Engineer: Which surface of the target, a Fido domain-containing protein, does this 70-residue minibinder cover?

The target sequence is: MVSDNIVMKIHKQYLTETNEQILLRHKKRTGEPVYIGIIQKNMDEVLTMINNVGNSGNKEQDLLEITAHILGVITLKQPFLDGNRRTGIIAAGKFLRDNGYDLDIDPEEENSELRSMLRRTKNRMLTLNQEVMGQLSFYISKRMKEHEPRR

The starting binder sequence is: GFEDMDPFEQLIALYYLGAMALTRAYVAVSKMPATPKFTKKDKKKMHKSLEKMLDDLTAAFERGKAALAQ

Structure prediction before any mutation:
Amino acid sequence: MVSDNIVMKIHKQYLTETNEQILLRHKKRTGEPVYIGIIQKNMDEVLTMINNVGNSGNKEQDLLEITAHILGVITLKQPFLDGNRRTGIIAAGKFLRDNGYDLDIDPEEENSELRSMLRRTKNRMLTLNQEVMGQLSFYISKRMKEHEPRR
Amino acid sequence: GFEDMDPFEQLIALYYLGAMALTRAYVAVSKMPATPKFTKKDKKKMHKSLEKMLDDLTAAFERGKAALAQ
């Protein structure tokens, strides 16, 4: 049982398993080839950036910051050969669920506000864009709710 | 610290702090219980007000960036 004041760190396997599941599911549905793999240097940077945030001691603030970084950093660094955006969305949702929250984001939605924000993150910059990260955090707060277990 | 940042870095840092404050306020409003005197419609109105505040903060940030680029 995880303490209410402890936020789990993101491991490489957490992300790679999510990406593999997404791509294998896509292949099963469509018959199209998929390319499973990582760019190790980029993955190392992703893990460092995500695991260096969320240290305020306030659970909800830390969860929001980590979730925003999962979305933004995976988009910025492109650690996977394929499926980076979908992996970021699904991994963020899984992370929040593991910490008692649901995230209401459709990973298959095309022309969304989220997709636009993530494009601005990627815009030829080598560093994370903090104004976009602030916008992502607010976007997430609108879609994040405590998970209510069934009786 | 903050005083050692150049003006552009200071502006970005202030924007981020403001956006995070609005984010925390949005969560706090979401957690408020609905009552006969504070309805779900009232909550939505507060949420929309916070959305407008973020839009206003973003517009002010963009004007500050433009002023620094001159």

Analyst: It covers a mostly helical patch: the target's stretch from Gln130 to Lys142, together with Glu60, Gln61 and Leu64. Two binder helices lie against it. All structures and binding effects here are computed, and none is measured in an experiment. Each variant is compared with the parent sequence, meaning the best design up to that point.

Engineer: What happens with Glu51 to Met, in the binder's second helix?

Analyst: Computed binding drops sharply. Glu51 rests against the target's Phe138 and Lys142, and with Met the binder cannot be placed reliably. An acidic side chain may suit the positive lysine nearby, although no salt bridge is modelled.

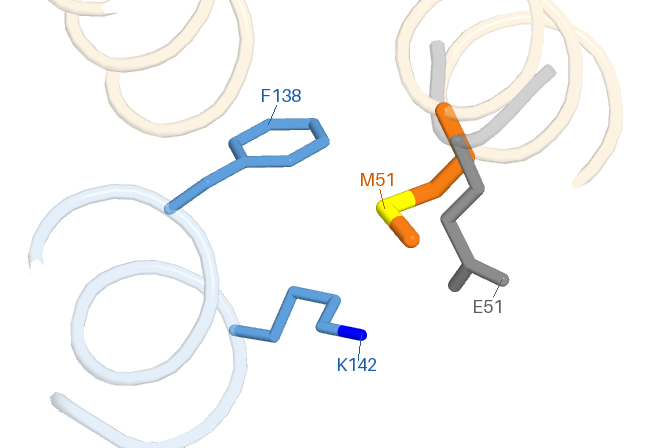
Glu51 to Met, with the old side chain in gray, the new one in orange and the target's Phe138 and Lys142 in blue. Here and below, any dashes link polar atoms that lie close in one sampled model; the text goes by what most predictions agree on, which may be fewer bonds.

Engineer: And Leu54 to Val, a turn along that helix?

Analyst: Predicted binding goes down. Val still touches the target's Phe138, but the binder's Leu22 and Leu50 both lose contact with that ring. The shorter, beta-branched side chain probably supports this hydrophobic cluster less well.

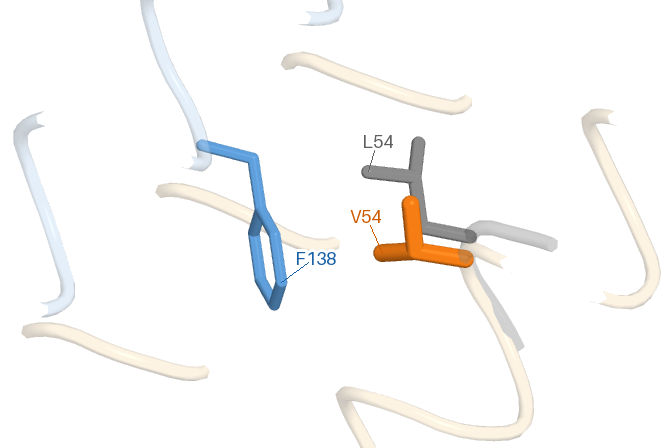
Leu54 to Val beside the target's Phe138.

Engineer: How does Tyr26 to Gln, in the first helix, fare?

Analyst: It brings a large fall in computed binding. Tyr26 lies across the target's Phe138, Ser141 and Lys142, while the variant has no dependable bound arrangement. Gln is polar too, but presumably cannot replace the broad face of an aromatic ring.

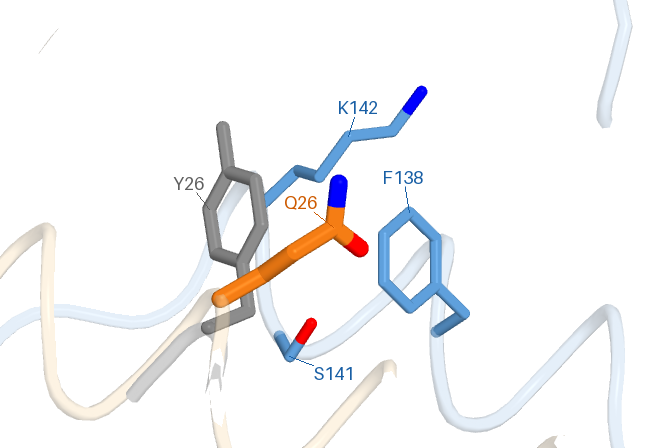
Tyr26 to Gln, laid onto the parent's pose, with the target's Phe138, Ser141 and Lys142.

Engineer: What about Tyr15 to Lys, earlier in that helix?

Analyst: Computed binding goes far down. Tyr15 leans on the target's Glu131 and hydrogen bonds to its Gln135. Lys could in principle pair with the glutamate, yet no trustworthy complex emerges, which suggests that a positive charge does not make up for the ring and its hydroxyl.

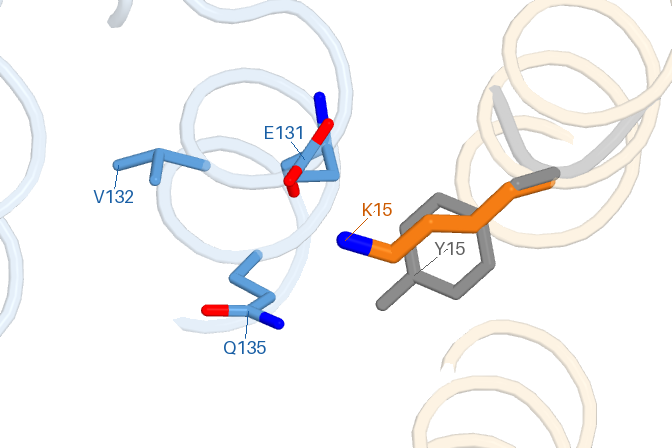
Tyr15 to Lys, superimposed on the parent's pose, with the target's Glu131, Val132 and Gln135.

Engineer: What does Arg24 to Asn do, also in the first helix?

Analyst: Computed binding goes up, and this variant becomes the parent sequence. Arg24 touches the target's Gln61 and hydrogen bonds to it, whereas Asn keeps the contact without the bond. That change does not itself explain a gain, but the site may prefer a shorter, uncharged side chain.

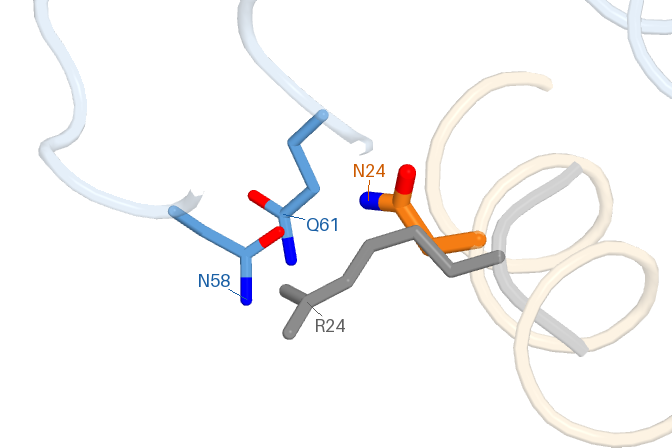
Arg24 to Asn near the target's Asn58 and Gln61.

Engineer: With Asn24 in place, what comes of Phe61 to His in the second helix?

Analyst: Predicted binding rises, so His61 joins the parent sequence. Phe only lies against the target's Glu131, while His also hydrogen bonds to it. A polar ring is plausibly a better neighbor for a carboxylate. The binder's Ile12 and Lys65 also gain close contact with Glu131, though its Tyr15 loses the hydrogen bond to the target's Gln135.

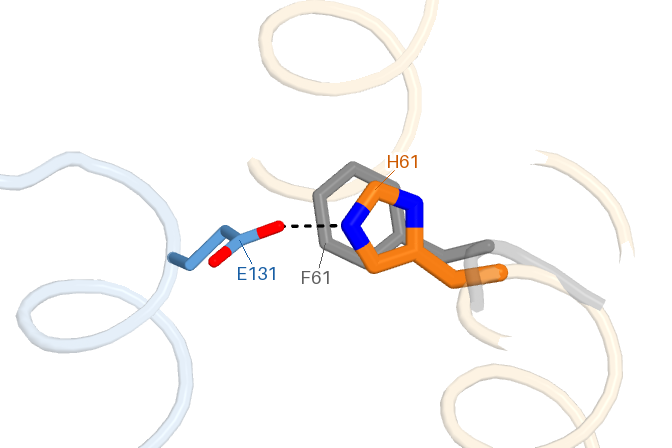
Phe61 to His beside the target's Glu131.

Engineer: And Thr23 to Glu, in the first helix?

Analyst: The loss in computed binding is large. Thr23 sits among the target's Leu64, Ser137 and Phe138 and hydrogen bonds to the backbone of Phe138. With Glu, the binder's placement is uncertain. A longer, charged side chain is probably hard to accommodate in so enclosed a spot.

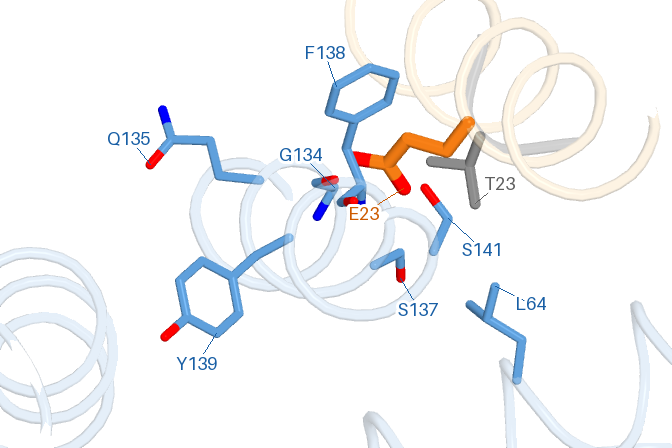
Thr23 to Glu, laid onto the parent's pose, with target residues including Leu64, Ser137 and Phe138.

Engineer: How about Lys65 to Asn, late in the second helix?

Analyst: Modelled binding falls steeply. Lys65 lies along the target's Glu131 and forms a salt bridge with it, whereas the short, neutral Asn hardly reaches it. The binder's Glu62 is no longer close to that like charge, but any relief seems too small to offset the lost pairing.

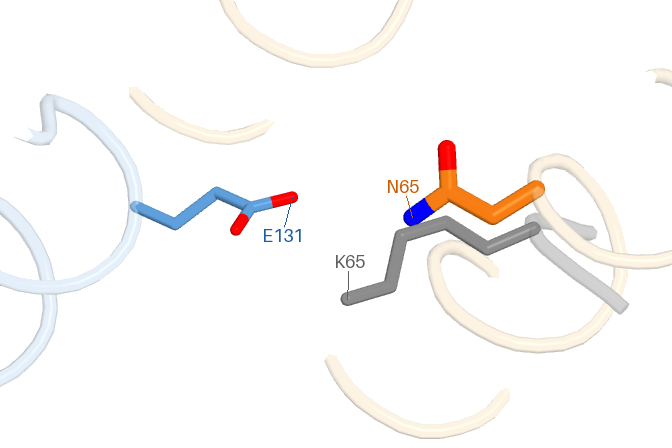
Lys65 to Asn with the target's Glu131.

Engineer: What does the binder's Tyr26 to Glu give?

Analyst: Much lower computed binding. The tyrosine's contacts with the target's Phe138, Ser141 and Lys142 give way to a complex too uncertain to interpret. Glu fails as Gln does, despite the chance of pairing with Lys142, which again points to the ring.

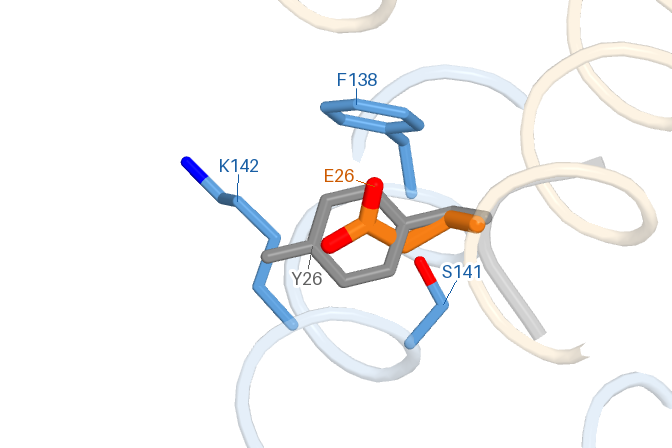
Tyr26 to Glu with the target's Phe138, Ser141 and Lys142.

Engineer: And the binder's Thr23 to Leu?

Analyst: Predicted binding goes down a long way. Leu might seem suited to the target's Leu64 and Phe138, but no reliable docking results. Like Glu, it is larger than Thr and lacks its hydroxyl, so both size and the hydrogen bond to the target's backbone may matter.

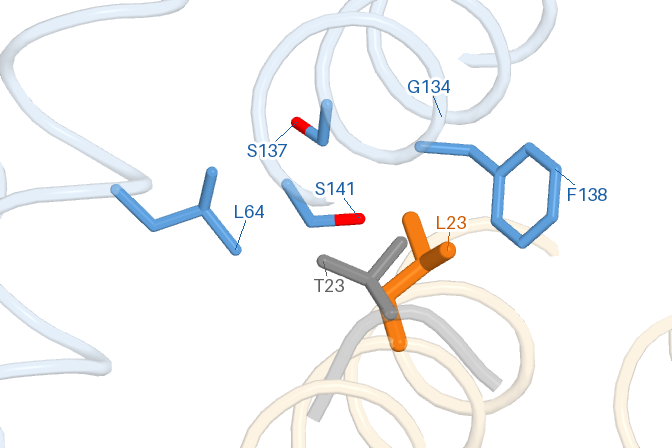
Thr23 to Leu among the target's Leu64, Gly134, Ser137, Phe138 and Ser141.

Engineer: What is the effect of Tyr15 to Phe in the binder?

Analyst: Computed binding declines. Both rings touch the target's Glu131 and Gln135, and Tyr15 has no hydrogen bond in this parent sequence, so the contacts leave the loss unexplained. It is milder than with Lys, consistent with the ring supplying part of what the site needs.

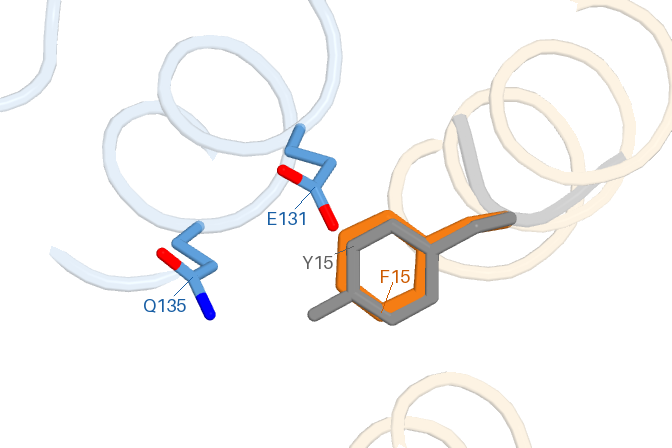
Tyr15 to Phe beside the target's Glu131 and Gln135.

Engineer: How does Met20 to Leu, in the first helix, compare?

Analyst: Predicted binding is about level, and the parent sequence keeps Met. Met20 rests on the target's Ser137, which Leu only grazes, while the binder's Tyr15 regains its hydrogen bond to the target's Gln135. The two changes may offset each other.

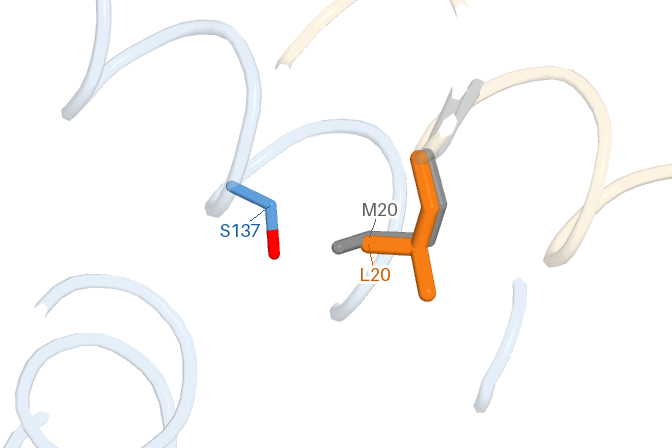
Met20 to Leu next to the target's Ser137.

Engineer: And the binder's Leu54 to Tyr?

Analyst: Computed binding is essentially unchanged, so Leu stays. Tyr keeps the contact with the target's Phe138, although the binder's Thr23 and Leu50 lose theirs, and its Lys65 fits less closely against the target's Glu131. Taken with Val, this suggests that the position tolerates extra bulk better than reduced reach.

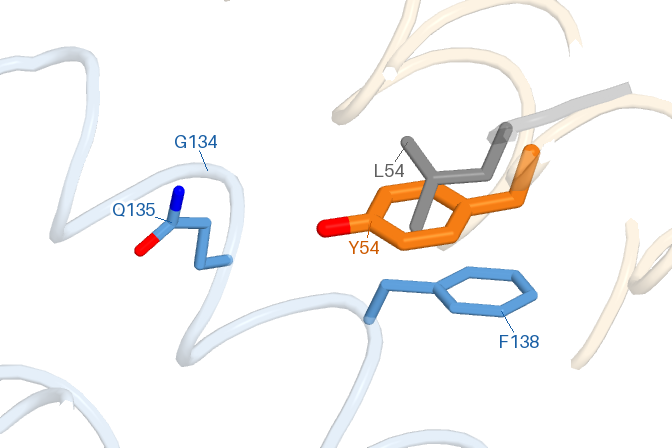
Leu54 to Tyr with the target's Gly134, Gln135 and Phe138.

Engineer: What follows from Lys65 to Glu in the binder?

Analyst: The mutation lowers computed binding. A salt bridge to the target's Glu131 is replaced by two negative charges close together, although the binder's Glu62 is no longer near that residue. Both substitutions here suggest that the salt bridge is valuable, but the contacts do not explain why neutral Asn costs more than Glu.

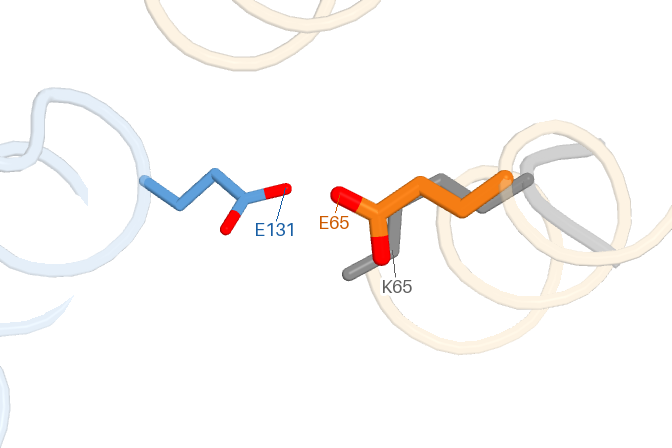
Lys65 to Glu beside the target's Glu131.

Engineer: What about the binder's Asn24 to Leu?

Analyst: Computed binding goes up, and Leu24 enters the parent sequence. Asn touches only the target's Gln61, while Leu also reaches Glu60, probably lying against the carbon portions of both side chains.

Its neighbors adjust as well. The binder's Tyr15 regains its hydrogen bond to the target's Gln135, and Tyr16 gains one to the target's Glu65 while leaving Gln130. The binder's Met20 shifts from the target's Ser137 to Gln61, and Val27 loses touch with the target's Glu60. The benefit may therefore be spread across the first helix.

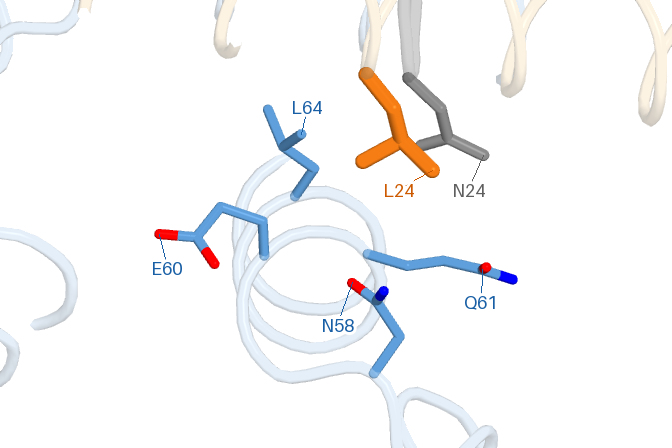
Asn24 to Leu with the target's Asn58, Glu60, Gln61 and Leu64.

Engineer: And Lys31 to Phe, further along the first helix?

Analyst: Predicted binding goes down sharply. In this parent sequence, Lys31 forms a salt bridge with the target's Glu60, hydrogen bonds to its Tyr101 and touches its Glu146. Phe lies against the target's Tyr101, Lys145 and Glu146 but makes neither polar interaction, which likely accounts for much of the loss. The binder's Tyr15 also loses its bond to the target's Gln135, and Leu50 its contact with the target's Phe138.

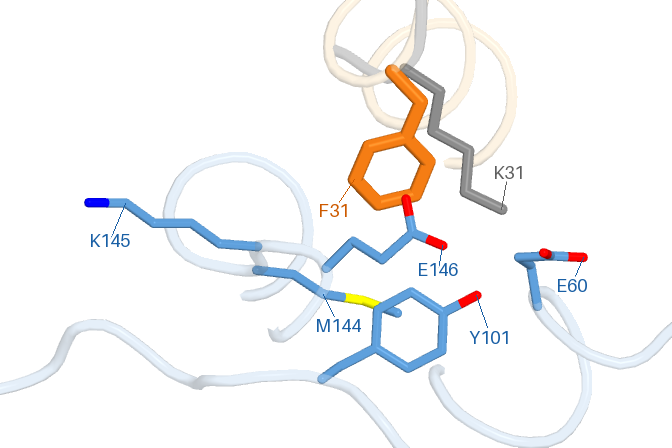
Lys31 to Phe with the target's Glu60, Tyr101, Met144, Lys145 and Glu146.

Engineer: Which design ranks highest overall?

Analyst: The one carrying Arg24 to Leu, by way of Asn, and Phe61 to His. Its computed binding is far above that of the start, and its interface is predicted with confidence.

Its sequence is: GFEDMDPFEQLIALYYLGAMALTLAYVAVSKMPATPKFTKKDKKKMHKSLEKMLDDLTAAHERGKAALAQ

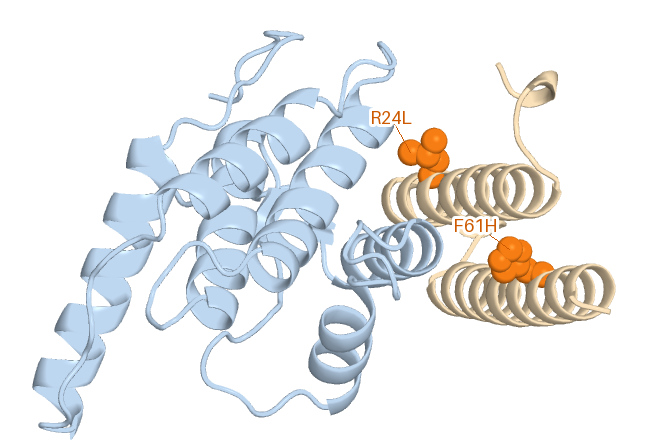
The whole final complex, with the target in pale blue, the binder in pale orange and the changed side chains, Leu24 and His61, as orange spheres.

Engineer: So what does this target want from a binder?

Analyst: The predictions favor a close fit around the target's Phe138. On the binder, that means a small, hydrogen-bonding Thr23, an aromatic Tyr26, and a side chain with at least leucine's reach at position 54, alongside Leu22 and Leu50. Glu is strongly preferred to Met at position 51, beside the target's Lys142.

Around that center, they favor polar partners for the target's acids: His61 and Lys65 for its Glu131, and Lys31 for its Glu60. Tyr is the best of the residues tried at binder position 15, and nonpolar Leu at position 24, even though Arg offers a hydrogen bond there. Binder position 20 accepts Met or Leu about equally.

The changes they disfavor in the binder are enlarging Thr23, giving up either Tyr15 or Tyr26, shortening Leu54, and removing the positive charge from Lys31 or Lys65.